# Side-chain replacements in a minibinder against a tyrosine recombinase/integrase

The surface covered by this 64-residue minibinder had two characters: a basic patch rich in arginine and histidine, and a neighbouring, more hydrophobic stretch of helices. All structures and outcomes here were computed, so they are predictions of binding rather than measurements.

Target: MTPFTPEQAQVIRSLLTTEKKIRDLALFNVGIDTMLRASDLLTLTMTDVTDHNGDVVNEINIRQKKTNKGHLVALSPETRDSLANWILHSGKNSDDYLWTSIGNRKTRPHLTREQYANLVKQWAYLARLDPKRHSTHSMRRTKSAVIYDKTQNLAACQQLLGHKSIGSTALYLGVDQRKALDLAKRIKI

Starting binder: KLEELEEVFENSTEKFKKEGLSTRELIERYDELLFEVVGVDPDDDDEVDKYTLLGYQFVGKALQ

The predicted pose of the binder on its target:
């Protein structure tokens, strides 16, 4: 599934902003910045993304659903701003799932993988792209493809994507998690 | 399935080198092999995710 270009990502952000899609803008930004699998993205809670003061963190530490391994991801200032706006708009509390349907319910399930996939296709359509060419994996590859294009650093991409191995070999390429994260912070989508 | 994919990617790499493709064009070419030749379902995000780094590795080889 085709990643978005940086230019296409900015078009999507502009359109979501103009249409006042506050949740969608935050979800898009967090999805792009973190490169998380849908399973990890969709199950983020308020505890995952806020500090003890209730402020949005600049790095999220999670345990990946697929691998049960710790994984550290970064949020840009722009992403943190859009996320803070969604939190304020939605009235989220400390145990709430971050990504829920817009509505006035006490407990809401998180968005499903199907709902997220449909949102990605809607964003593509809004930006005059072919919805059939985009999926939740497009979100994960948008930033990692740019990082790979600019750096040729497969080991950094492995760390940022939270992969244990490359191809048919279980290679640990030895790039420090902090160094990979610092690289990702320097490349803005 | 993985060894089959690596063989298909390896066999196409010399051809792709000669075409002078960009990184993004190469990503698309290796995706086509993944979906159309190997038969990975493009809507199976978990299966597609497994091969993302392999795809980047071969993109790097084709750029050399």
């Amino acid at each position: 599934m085709t990643p978005f270009t940086p230019e296409q990502a900015q078009v999507i952000r502009s359109l979501l902003t103009t249409e006042k899609k506050i949740r969608d803008l935050a979800l898009f930004n967090v999805g792009i910045d973190t490169m998380l699998r849908a399973s990890d993205l969709l199950t983020l809670t308020m505890t995952d993304v806020t500090d003890h003061n209730g402020d949005v963190v600049n790095e999220i530490n999670i345990r990946q659903k697929k691998t049960n391994k710790g994984h550290l991801v970064a949020l840009s200032p722009e992403t943190r701003d859009s996320l803070a706006n969604w939190i304020l708009h939605s009235g989220k509390n400390s145990d709430d799932y971050l990504w829920t349907s817009i509505g006035n319910r006490k407990t809401r399930p998180h968005l499903t993988r199907e709902q997220y996939a449909n949102l990605v296709k809607q964003w593509a359509y809004l930006a005059r792209l072919d919805p059939k060419r985009h999926s939740t994996h497009s979100m994960r590859r948008t930033k990692s493809a740019v990082i790979y294009d600019k750096t040729q650093n497969l080991a950094a991409c492995q760390q940022l994507l939270g992969h244990k191995s490359i191809g048919s070999t279980a290679l640990y390429l030895g790039v420090d998690q902090r160094k990979a994260l610092d690289l990702a912070k320097r490349i803005k989508i | 399935k993985l060894e089959e994919l690596e063989e298909v990617f390896e066999n196409s790499t010399e051809k792709f080198k000669k075409e002078g493709l960009s990184t993004r064009e190469l990503i698309e070419r290796y995706d086509e092999l993944l979906f159309e030749v190997v038969g990975v379902d493009p809507d199976d995000d978990d299966e597609v995710d497994k091969y993302t780094l392999l795809g980047y590795q071969f993109v790097g080889k084709a750029l050399q």

At the start, the binder's second and third helices made most of the contacts. Its acidic residues faced the basic patch, while its L53 and Y56 lay against the hydrophobic stretch. Each variant was built on the best design so far, the incumbent, and compared with it. All replacements were in the binder.

## G60Q

G60, in the third helix, only grazed target Y148 and Q152. With G60Q, the binder was expected to bind more tightly, and this variant became the incumbent.

The glutamine made no firmer contact, but the pose shifted: binder R24 paired with target E7, and binder I27 settled against target Y148. The benefit may have come from that repositioning.

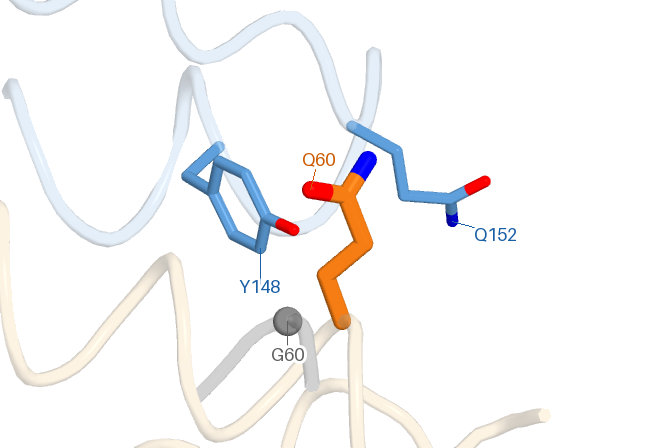
G60Q near target Y148 and Q152, with the old side chain gray, the new one orange and target residues blue. Dashes in these pictures mark polar contacts in a single prediction; a bond that most other predictions lack is treated as absent in the text.

## V38I, G39S, D45T and Q57Y

Binder V38 touched target M1, which G39 only brushed. D45 formed a salt bridge with target R113, and Q57 lay against target L154. The predicted result was a loss relative to the incumbent.

Y57 reached further across the target, but T45 lacked the salt bridge, and I38 and S39 made no steady contact. Binder V40 also lost its backbone hydrogen bond to target M1, so disturbing this loop may have contributed.

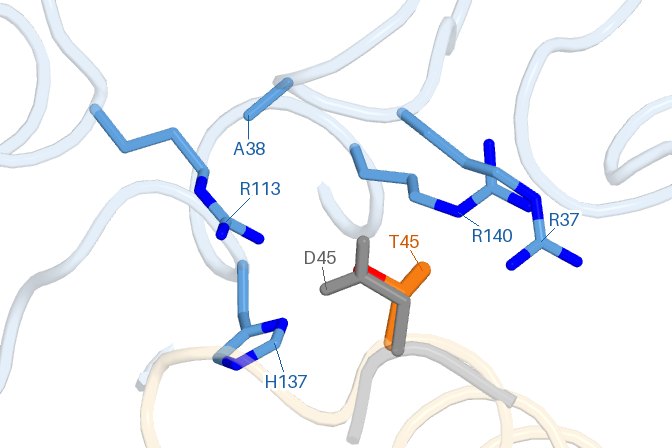
D45T beside target R37, R113 and R140.

## D46S

D46, in the third helix, paired with target R37 and rested against K66. In the model, D46S appeared to leave the binder much worse at binding.

Serine scarcely reached target K66 and H163. The likely cost was removing a negative charge from strongly positive surroundings.

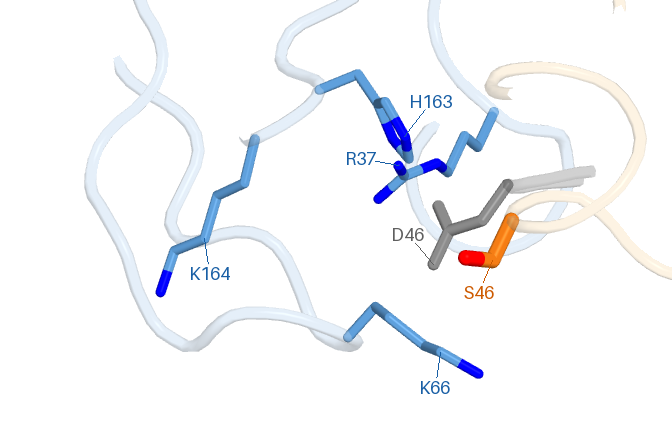
D46S with target R37, K66 and H163.

## V59L

V59, late in the third helix, leaned on target Y148. Introduced here, V59L was a large setback for predicted binding.

Leucine still touched that tyrosine, but binder R24 lost its salt bridge to target E7. The extra bulk may have nudged the helices out of place.

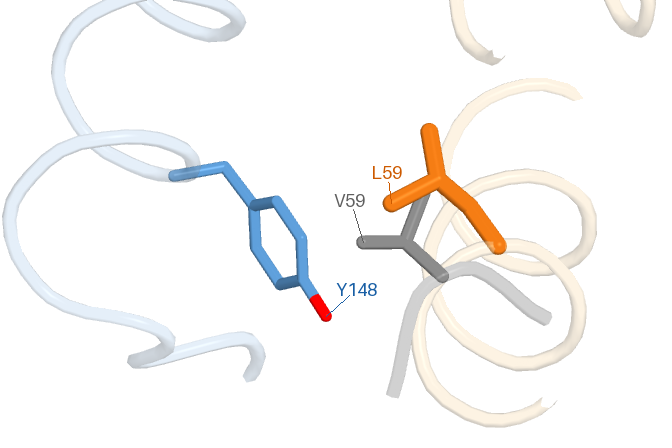
V59L against target Y148.

## E32W

E32, in the second helix, formed a salt bridge with target R133. The computed verdict on E32W was a probable severe impairment.

Tryptophan found no steady partner, apparently giving up a charge pair for nothing in return.

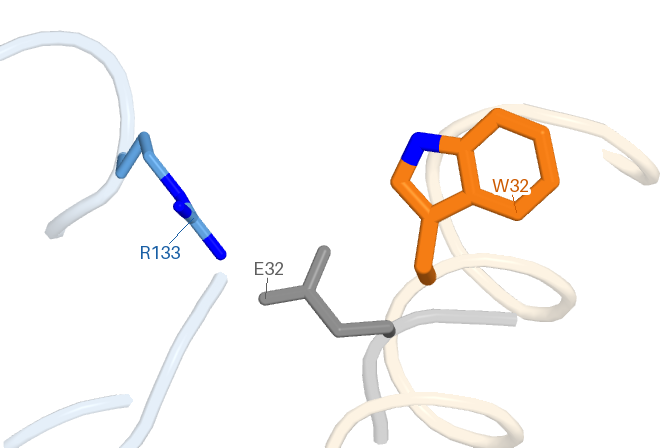
E32W near target R133.

## D41N

D41, in the loop between the second and third helices, paired with target R113, touched S135 and hydrogen-bonded to H137. With D41N, the binder was expected to bind far less tightly.

Asparagine kept none of those contacts. Since it is nearly the same shape as aspartate, the missing charge was the likely cause.

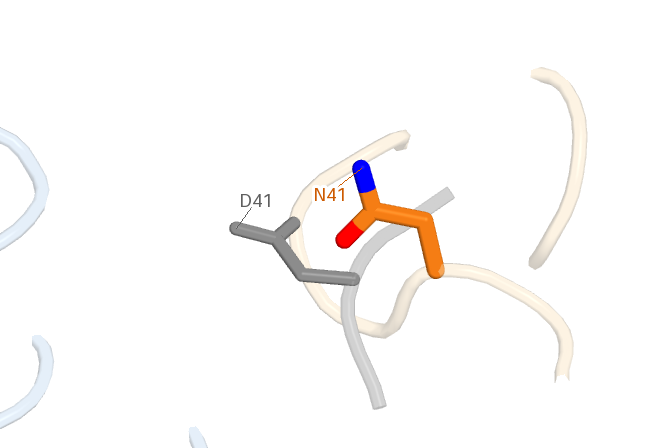
D41N, with the old binder laid onto the new pose and no target residue close enough to draw.

## V40N

V40, in the same loop, made backbone hydrogen bonds to target M1 and S135 and lay against R133 and H134. The prediction for V40N was a gain, making it the incumbent.

Asparagine retained those contacts and added hydrogen bonds to the backbone of target M1, K132 and H134. Its amide probably satisfied exposed polar groups that valine could only cover.

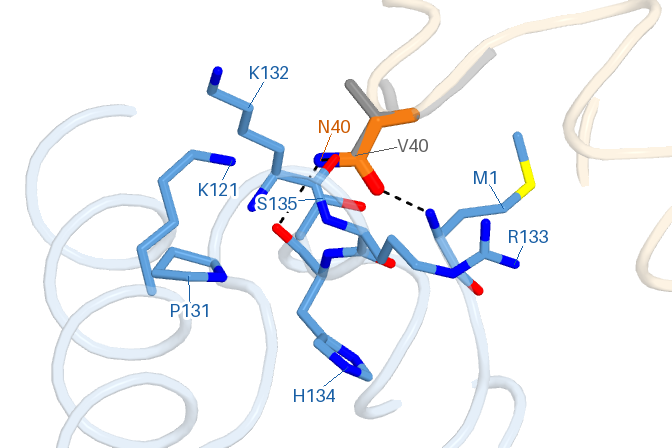
V40N among target M1, K132, R133, H134 and S135.

## T23V, D45S, K50R and Q60G

Binder T23 touched target Y148 and hydrogen-bonded to Q152, while D45 paired with target R113. K50 rested on target H163, and Q60 grazed target Y148. In the model, these replacements appeared to improve binding, and all four were carried forward.

V23 nestled against target Y148, D149 and Q152, and S45 hydrogen-bonded to target R37. R50 and G60 touched what their predecessors had. No replacement could be credited alone, but the glutamine at 60 was evidently dispensable in this combination.

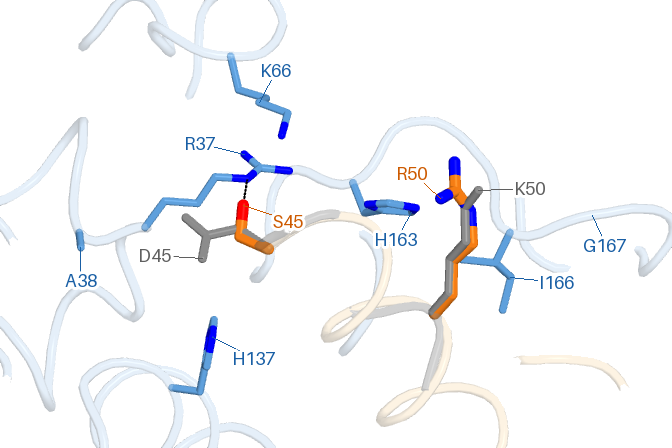
D45S and K50R near target R37, K66 and H163.

## R24K, D31S, F35D and Y56F

Binder R24 and D31 formed salt bridges with target E7 and R141, and F35 lay on target R133. Y56 hydrogen-bonded to target S144 and the A145 backbone. Together, the replacements were a major setback for predicted binding.

Both salt bridges disappeared, although S31 hydrogen-bonded to target R141 and D35 to the target's M1 backbone. F56 kept the ring packing but lost the hydroxyl's bonds. These polar losses may have added up.

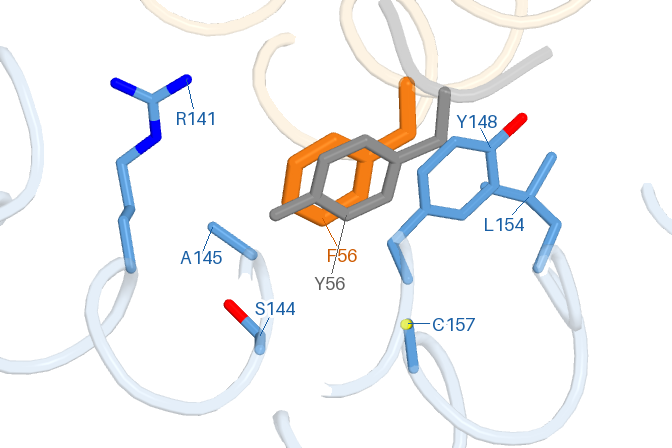
Y56F among target S144, A145, Y148, L154 and C157.

## I27S, D41N, D44E and L53M

Binder I27 touched target Y148 and D149, D41 and D44 paired with target R113 and K66, and L53 sat among target L154, C157, Q158 and L161. The model's verdict was a probable impairment.

S27 and E44 made only glancing contact, N41 again lacked the salt bridge, and M53 missed target L161. The contacts did not explain why the drop was milder than with D41N alone on an earlier incumbent.

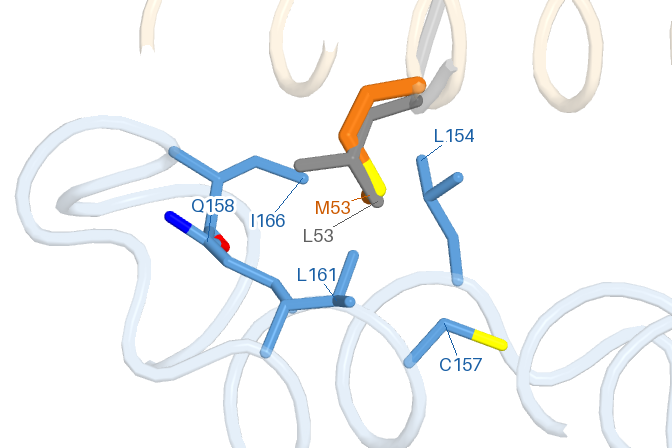
L53M beside target L154, C157, Q158 and L161.

## Y56V

Y56, in the third helix, nestled among target S144, A145, Y148, L154 and C157. With Y56V, the binder was expected to bind much less tightly.

Valine reached only target Y148 and L154 and made no side-chain hydrogen bonds. It was probably too small for the site and, like phenylalanine, lacked the hydroxyl.

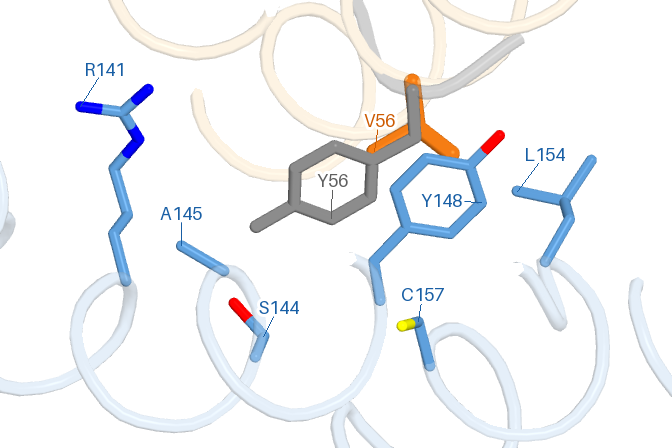
Y56V with target S144, A145, Y148, L154 and C157.

## V59Y

Binder V59 still rested on target Y148. For V59Y, the computed result was a large loss relative to the incumbent.

The new ring touched the same residue, but binder I27 lost its hold on it. As with leucine, a larger side chain seemed to disturb neighbouring contacts.

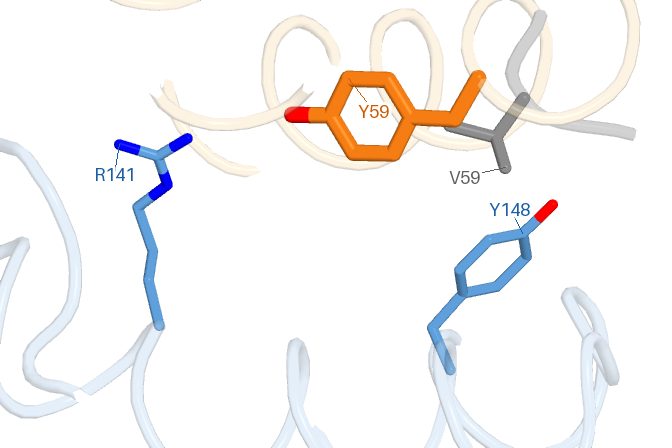
V59Y near target Y148 and R141.

## V23T, S45D, G55L and L63K

Binder V23 lay against target Y148, D149 and Q152, and S45 hydrogen-bonded to target R37. G55 had no steady contact, and L63 brushed target Q152. In the model, this set appeared to worsen binding.

T23 regained its bond to target Q152, while L55 and K63 offered little. D45 paired with target R113 and bonded to H137, but binder D41 lost both partners, suggesting that the two aspartates competed.

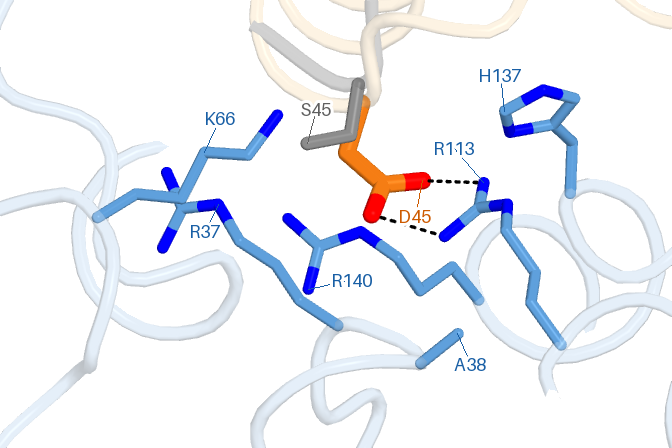
S45D near target R37, R113 and H137.

## I27K, F35D, N40D and S45D

Binder I27 touched target Y148 and D149, F35 covered target R133, N40 bonded to the target backbone, and S45 to target R37. Introduced together, these were a severe setback for predicted binding.

K27 and D45 formed salt bridges with target D149 and R113, but D35 made little contact and D40 nothing steady. A carboxylate cannot donate hydrogen bonds as an amide does, which plausibly contributed.

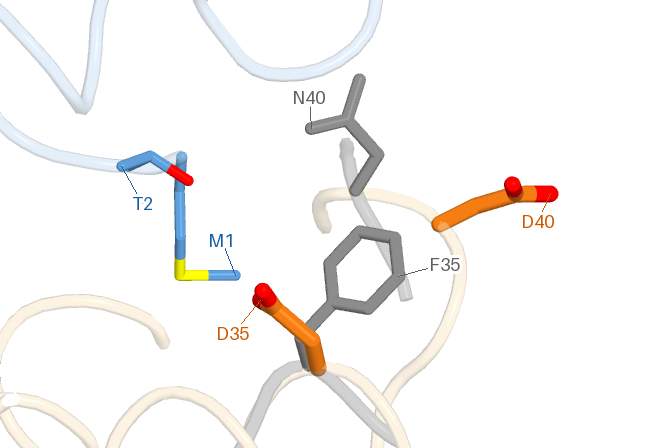
N40D and F35D near target M1 and T2, with the old binder laid onto the new pose.

## D31L, L34V, D41S and Q57D

Binder D31 and D41 paired with target R141 and R113, L34 touched target M1, and Q57 skimmed target L154. The prediction was a probable heavy impairment.

L31 lay against target P3 and R141, and D57 against target L154, while V34 and S41 hardly reached the target. Losing two salt bridges probably outweighed the new packing.

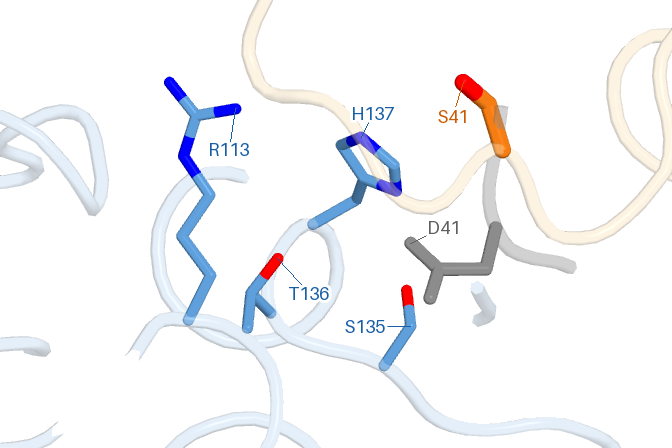
D41S near target R113, S135 and H137.

## L34A, D49N, L53I and G60A

Binder L34 touched target M1, D49 bridged target R37 and R140, L53 occupied the hydrophobic patch, and G60 grazed target Y148. With these replacements, the binder was expected to bind less tightly.

I53 and A60 preserved their positions' contacts, but A34 only skimmed target M1. N49 traded both salt bridges for hydrogen bonding to target R140, a plausible source of the decline.

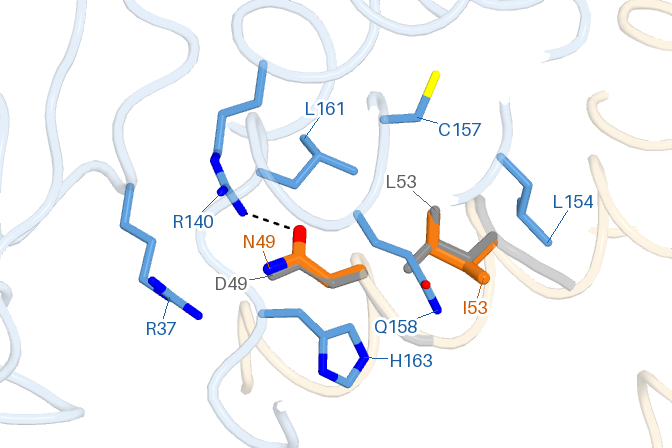
L53I and D49N with target R37, R140, L154 and L161.

## E32Y, F35I, S45R and D49E

Binder E32 and F35 both engaged target R133, S45 bonded to target R37, and D49 paired with target R37 and R140. The modelled result was a loss relative to the incumbent.

E49 kept both salt bridges, and I35 moved to target M1 and T2. Y32 had no steady partner, and R45 sat close to target R113, where like charges probably repelled.

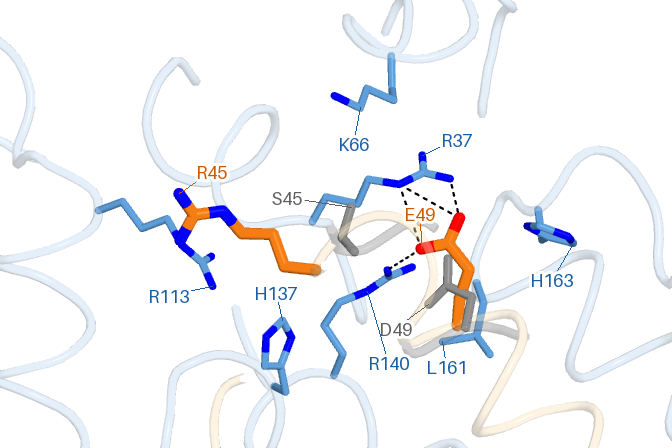
D49E and S45R among target R37, R113 and R140.

## What the predictions favored against this target

The best design carried T23V, V40N, D45S and K50R, with position 60 back to glycine. It had a confidently modelled interface and was predicted to bind far better than the start.

Final binder: KLEELEEVFENSTEKFKKEGLSVRELIERYDELLFEVVGNDPDDSDEVDRYTLLGYQFVGKALQ

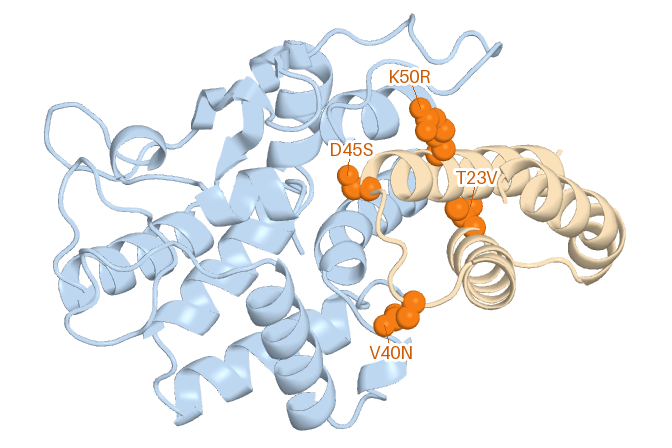
The final complex, with the target pale blue, the binder pale orange and side chains differing from the start as orange spheres.

The predictions favored acidic binder residues facing the target's arginines, most clearly E32 at R133, D41 at R113 and D46 at R37. Binder D31 and D49 fitted that pattern, though they were changed only in groups. Position 40 did best with asparagine bonding to the target backbone, and serine at 45 belonged to the best combination.

On the hydrophobic side, the model favored the large, hydrogen-bonding Y56 and a compact V59, with binder V23 and I27 against target Y148 and L53 near target L161. The predictions argued against neutralizing the key acids, shrinking 56 or enlarging 59, and more tentatively against aspartate at 40 or arginine at 45.